Interviewer: What surface does the binder cover on this target, a HemN C-terminal domain-containing protein from Crenobacter?

The target sequence is: MPYFVDTLIAGQQRPDEATRLRRQKFTLALLEALDECAVHGMPATLFINACTPYGLRPPDAERFLAELTGQGLIAACEGTLKITLAGQHQRAQLAAHLS

The starting minibinder is: MSEEEERREEREDRRLERFLERIFERFSDERTRRLARILGVSIFRLLRRIDRVFDNDDDEIEDIAEDIVLYYILNNMKSS

Designer: A largely hydrophobic patch of helices and loops, with charged edges. The binder's second helix crosses target Phe26, Ala33, Leu46, Phe47 and Ala50, reaching Tyr54, while its third helix meets Pro43, Asn49 and Pro53. All structures and binding effects here are computed, not measured.

Interviewer: Taking that binder as the baseline, what does E25R+S42A do?

Designer: Predicted affinity is essentially unchanged, so the baseline stays. Binder Ala42 settles against target Cys37, which serine only grazed, and position 25 makes no lasting contact.

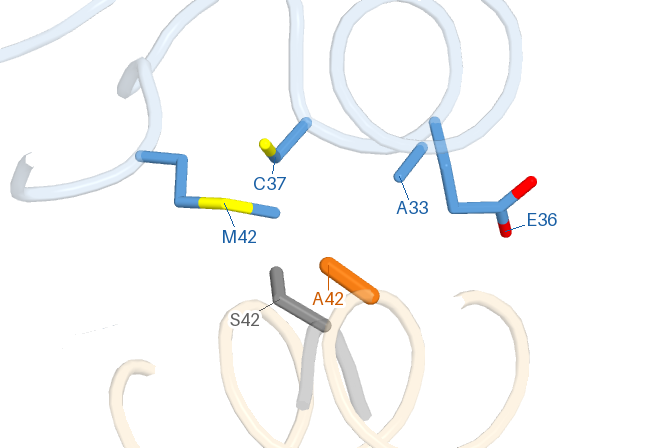
S42A near target Cys37 and Met42, with the old side chain gray, the new orange and target residues blue. Dashes in these pictures mark polar contacts in a single prediction; the discussion ignores those that don't recur across predictions.

Interviewer: And I43N+L47R?

Designer: The calculation strongly disfavors it and cannot place the binder reliably. The original side chains cover target Leu46 and Ala50, nonpolar spots that probably offer little to an amide or a charge.

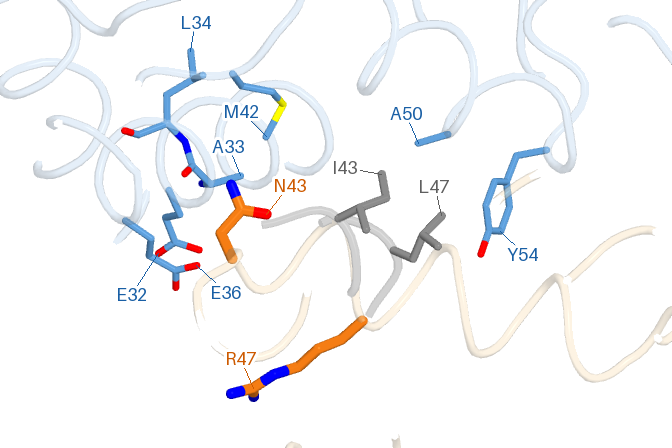
I43N+L47R laid on the baseline pose, near target Met42, Ala50 and Tyr54.

Interviewer: What about L39F+I50H?

Designer: Predicted affinity decreases sharply, with no dependable binding mode. Binder Leu39 lay against target Pro43 and Leu46, and Ile50 against Phe26 and Tyr54. Polar histidine may suit that aromatic patch poorly, though either substitution could be responsible.

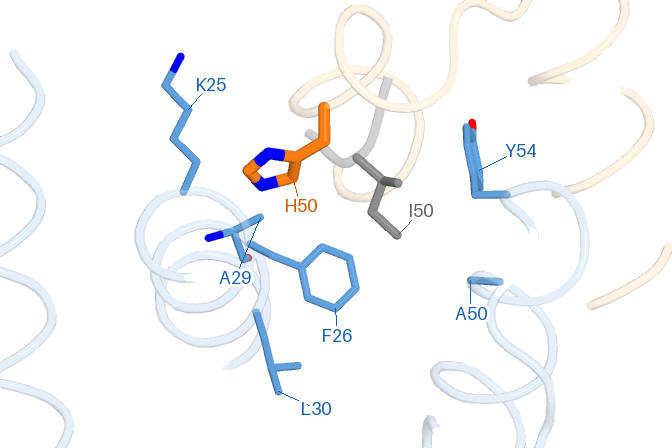
I50H laid on the baseline pose, near target Phe26 and Tyr54.

Interviewer: How does V41T+D51A+N56R+N75A fare?

Designer: Predicted affinity increases, making this the baseline. Binder Ala51 gives up aspartate's hydrogen bond to target Tyr54 but keeps touching it, and loop residue Arg56 leans on the tyrosine that asparagine only brushed. Positions 41 and 75 make no lasting contact. Covering that ring may help, but no substitution is isolated.

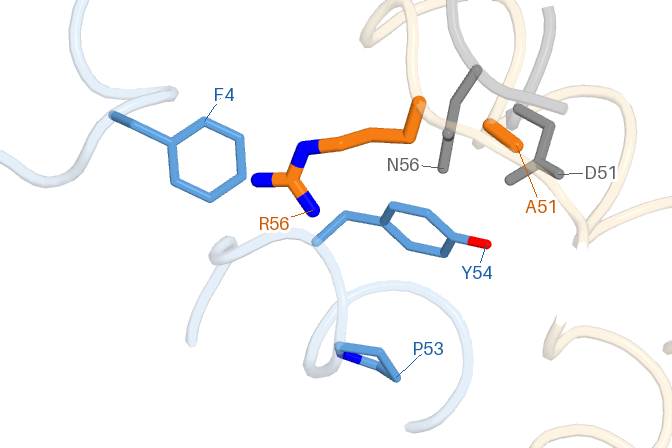
D51A and N56R around target Pro53 and Tyr54.

Interviewer: What follows from I50V+R56I?

Designer: A large decrease in predicted affinity, and an uncertain pose. Binder Ile50 spanned target Phe26, Ala50 and Tyr54. Valine may be too short for that, and isoleucine may not reproduce Arg56's reach to the tyrosine.

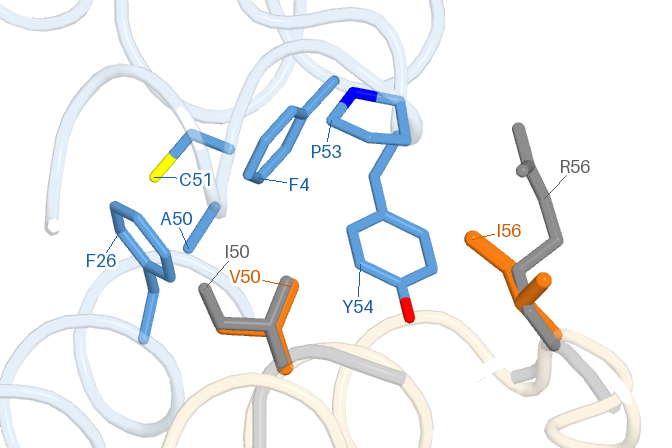
I50V+R56I near target Phe26, Ala50 and Tyr54.

Interviewer: And I43F+L46K?

Designer: It is heavily disfavored by the calculation, which finds no trustworthy placement. Binder Leu46 sat among target Ala33, Met42, Phe47 and Ala50, where burying a charge is probably costly. Binder Phe43 might also crowd target Leu46.

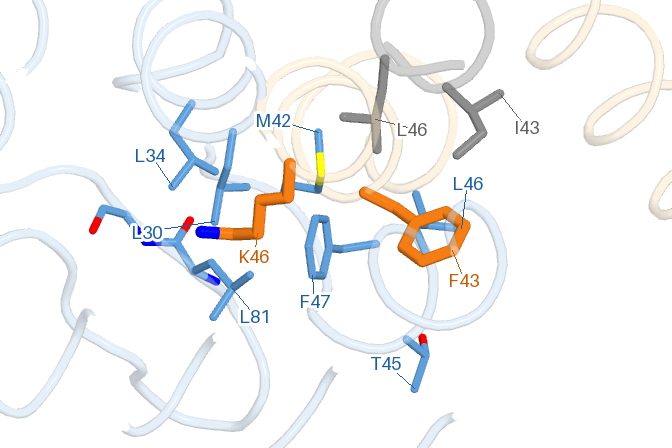
I43F+L46K laid on the baseline pose, near target Met42, Leu46 and Phe47.

Interviewer: What does R56K+I61S do?

Designer: Predicted affinity decreases steeply. Binder Lys56 still meets target Tyr54, and position 61 still only grazes it, but binder Leu39 and Ile68 lose target Leu46, and Phe54 loses target Phe26. Serine might loosen the binder's own helix packing.

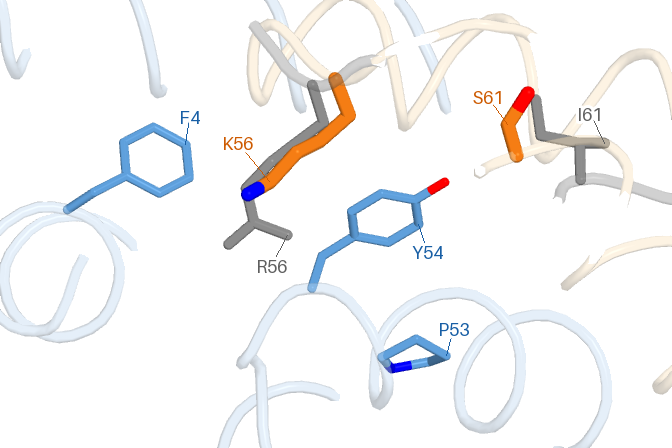
R56K+I61S near target Pro53 and Tyr54.

Interviewer: How about L47Q+R56W?

Designer: The calculation disfavors it by a wide margin. Binder Gln47 adds hydrogen bonds to target Tyr54 and the Ala50 backbone, and Trp56 keeps the tyrosine contact. However, binder Leu46 and Ile50 both leave target Ala50. The new bonds may not repay burying an amide.

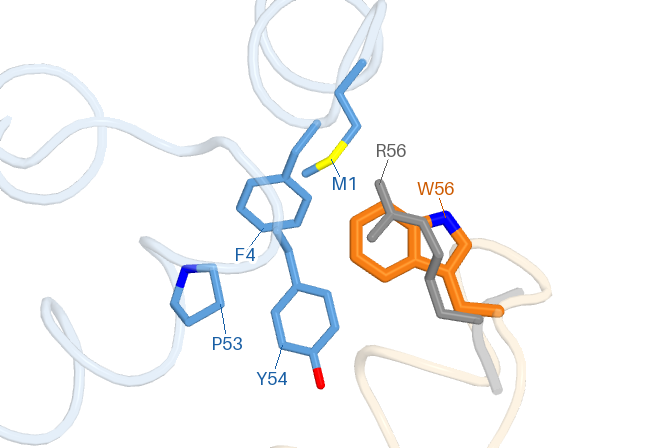
R56W near target Phe4 and Tyr54.

Interviewer: And E6R+E12D+E21R+L39W?

Designer: Predicted affinity decreases. Binder Trp39 retains target Pro43 but loses Leu46. The other substitutions lie in the first helix, without lasting target contact, though they could matter through charge or helix stability.

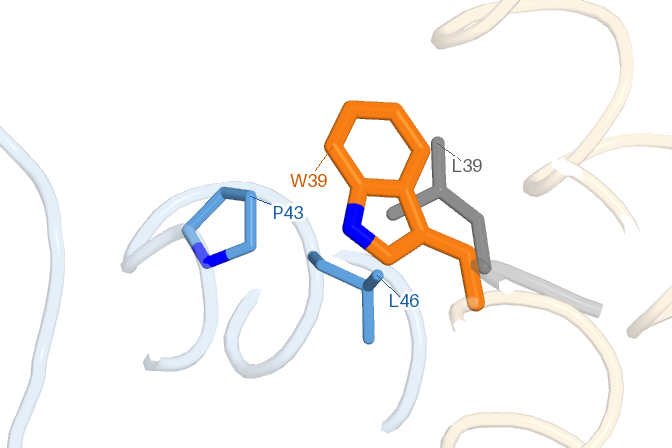
L39W beside target Pro43 and Leu46.

Interviewer: What happens with L39W+V53I?

Designer: This design is favored by the calculation and becomes the baseline. Here binder Trp39 touches both target Pro43 and Leu46, and hydrogen-bonds to the Gly41 backbone, which leucine's side chain cannot do. Binder Ile53, longer than valine, adds target Arg22 to Lys25 and Phe26. Tryptophan appears in the previous design too, so its value may depend on context.

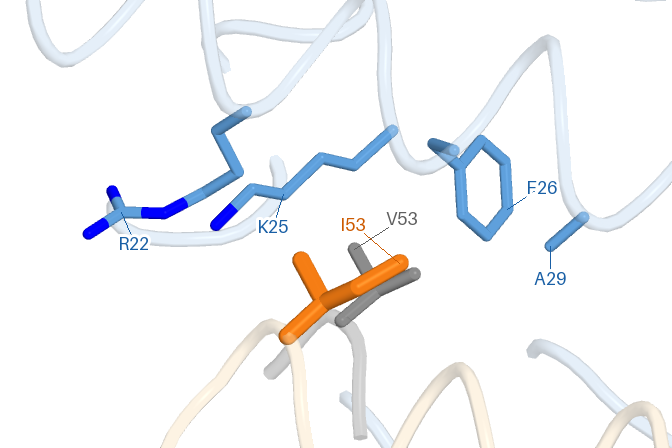
V53I beside target Arg22, Lys25 and Phe26.

Interviewer: What about I43K+R49Q+A51G+F54Y?

Designer: Predicted affinity decreases greatly, and the pose becomes unreliable. Binder Lys43 brings charge where isoleucine met target Met42 and Leu46, while Gln49 cannot make arginine's salt bridges to Glu32 and Glu36. Glycine may weaken the helix, and tyrosine adds a hydroxyl near target Phe4. Any could contribute.

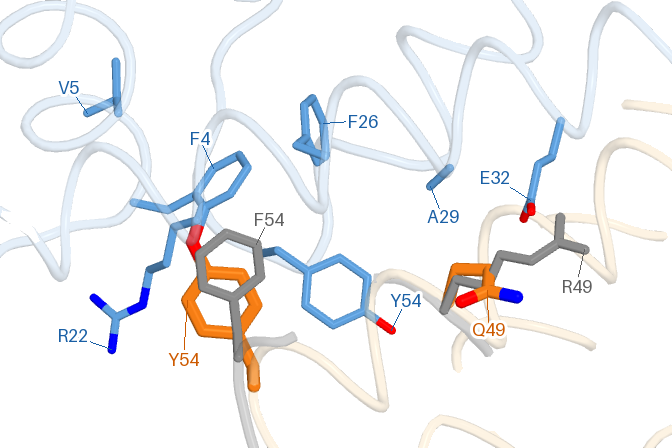
R49Q and F54Y near target Phe4, Arg22 and Glu32.

Interviewer: And E12D+L47V?

Designer: The calculation disfavors it. Binder Val47 keeps target Tyr54 but loses Ala50, and position 12 stays off the interface. Valine is shorter and less comfortable in helices than leucine, which may explain the result.

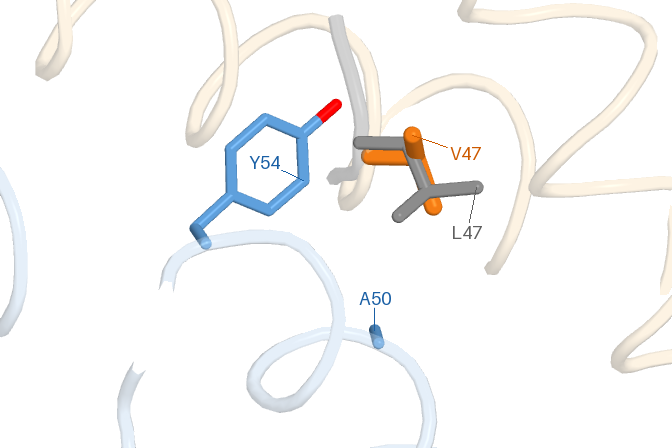
L47V beside target Ala50 and Tyr54.

Interviewer: How does L46A+F54I come out?

Designer: With a large decrease in predicted affinity and no convincing pose. Binder Leu46 touched target Ala29 and Phe47, and Phe54 touched Phe4 and Arg22. Shrinking both probably leaves gaps.

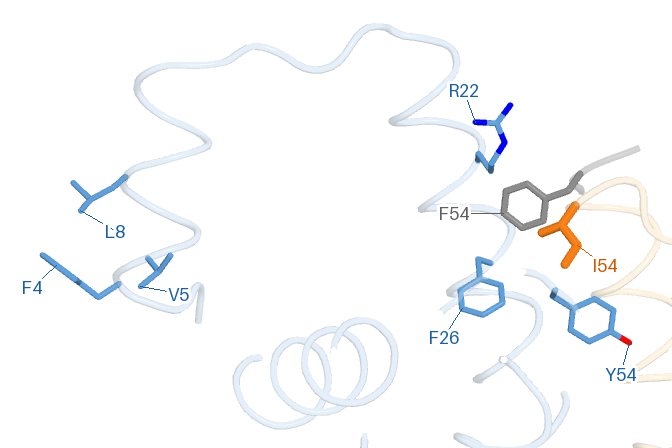
F54I near target Phe4, Arg22 and Phe26.

Interviewer: And L46F+I68V?

Designer: Predicted affinity holds about level, so the baseline stands. Binder Phe46 extends to target Phe26, Leu30, Ala33 and Cys51, while Val68 loses Ala50. A gain and a loss may cancel, but there seems to be room for a ring.

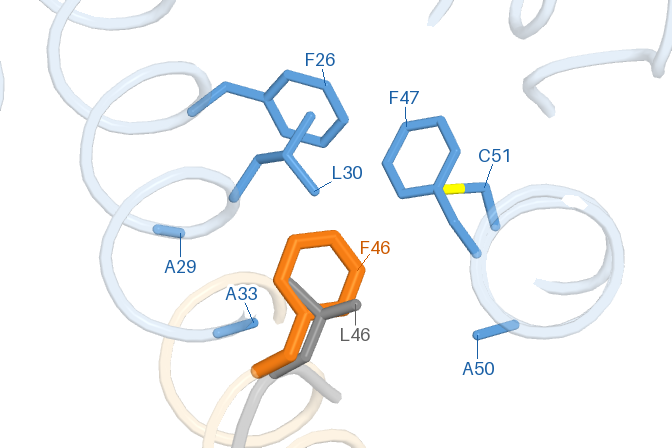
L46F among target Phe26, Leu30, Phe47 and Cys51.

Interviewer: What does I38L+A51G+R56M+I68A do?

Designer: It is strongly disfavored by the calculation. Binder Ala68 loses target Leu46 and Asn49, Leu38 loses Cys37, and Gly51 hardly reaches Tyr54, which Met56 still touches. Thinner coverage at several sites is a plausible cause.

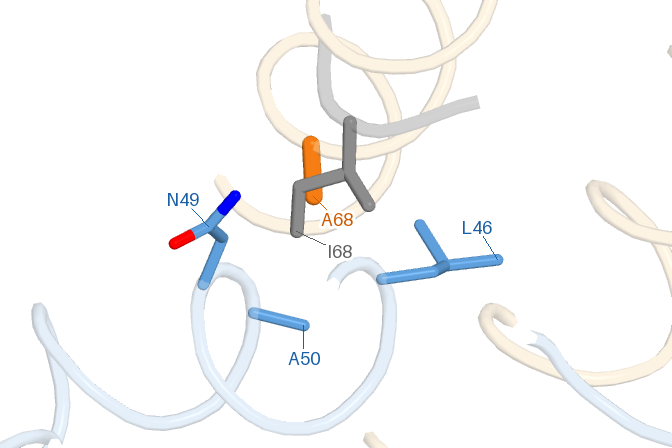
I68A beside target Leu46, Asn49 and Ala50.

Interviewer: What about D57S+L70V?

Designer: Predicted affinity increases, and both substitutions join the baseline. Neither binder position, 57 in the loop or 70 in the third helix, holds a target contact before or after, so the contacts do not explain it.

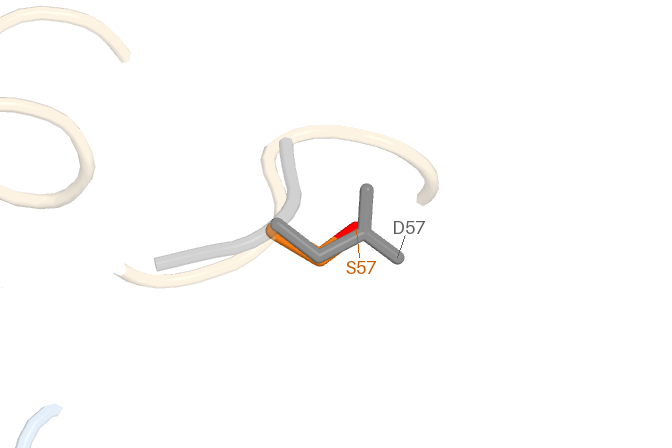
D57S, with no target residue close enough to draw.

Interviewer: And L35I+T41I+F54M+I68W?

Designer: Here predicted affinity decreases. Binder Met54 meets target Phe26 but gives up Met1, Phe4 and Arg22, perhaps for want of a broad ring. Binder Trp68 keeps isoleucine's partners, while positions 35 and 41 remain peripheral.

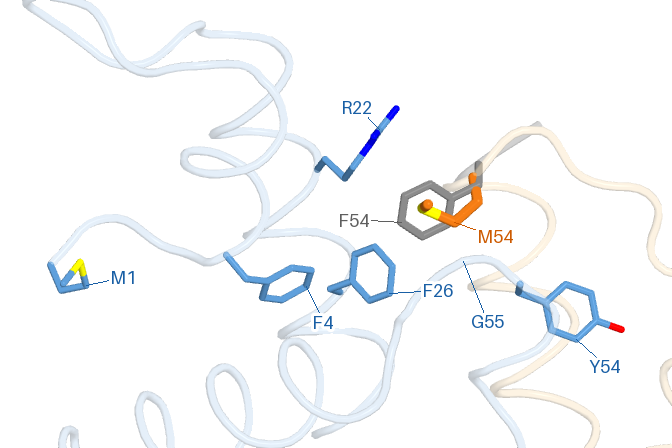
F54M near target Met1, Phe4, Arg22 and Phe26.

Interviewer: How does D13E+S42A fare?

Designer: The calculation is indifferent, and neither is kept. Binder Ala42 adds target Glu36 to serine's contact with Ala33, and position 13 stays away from the target. As before, serine's hydroxyl seems dispensable.

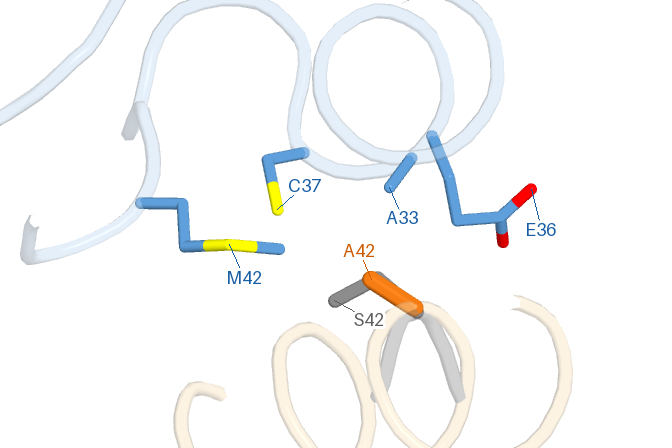
S42A beside target Ala33 and Glu36.

Interviewer: Which design is best overall?

Designer: The one carrying L39W+V41T+D51A+V53I+N56R+D57S+L70V+N75A. Its predicted affinity is far above the start's, and its interface is modelled with confidence.

Its sequence is: MSEEEERREEREDRRLERFLERIFERFSDERTRRLARIWGTSIFRLLRRIARIFDRSDDEIEDIAEDIVVYYILANMKSS

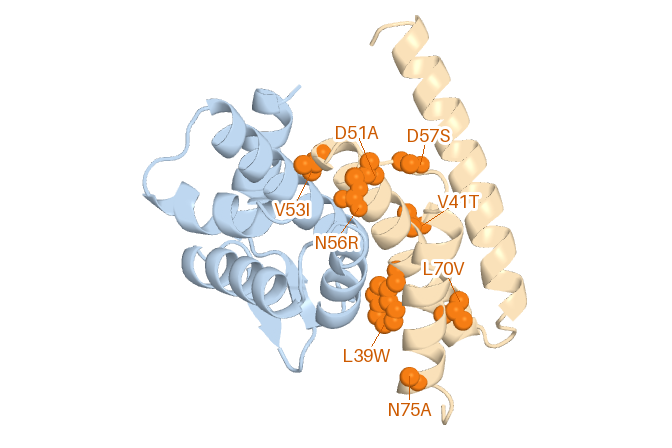
The final complex, target pale blue and binder pale orange, with changed side chains as orange spheres.

Interviewer: So what does this target want from a binder?

Designer: The predictions favor a hydrophobic stripe along the binder's second helix: Ile43 against target Met42 and Leu46, leucine or possibly phenylalanine at 46 against Phe47, Leu47 over Ala50, and Ile50 against Phe26 and Tyr54. Binder Ile68 adds nonpolar cover from the third helix.

At one end, they favor binder Trp39 by target Gly41 and Pro43, together with Ile53 at the other. There, binder Phe54 meets target Phe4 and Arg22, and Ala51 and Arg56 flank Tyr54. Along the edge, binder Arg45 and Arg49 pair with target Glu36, and Arg49 also with Glu32.

Because substitutions come in groups, individual preferences remain inferences. Still, the predictions argue against polar or charged side chains at binder positions 43, 46, 47 and 50, against shrinking the stripe, and against giving up the phenylalanine at 54.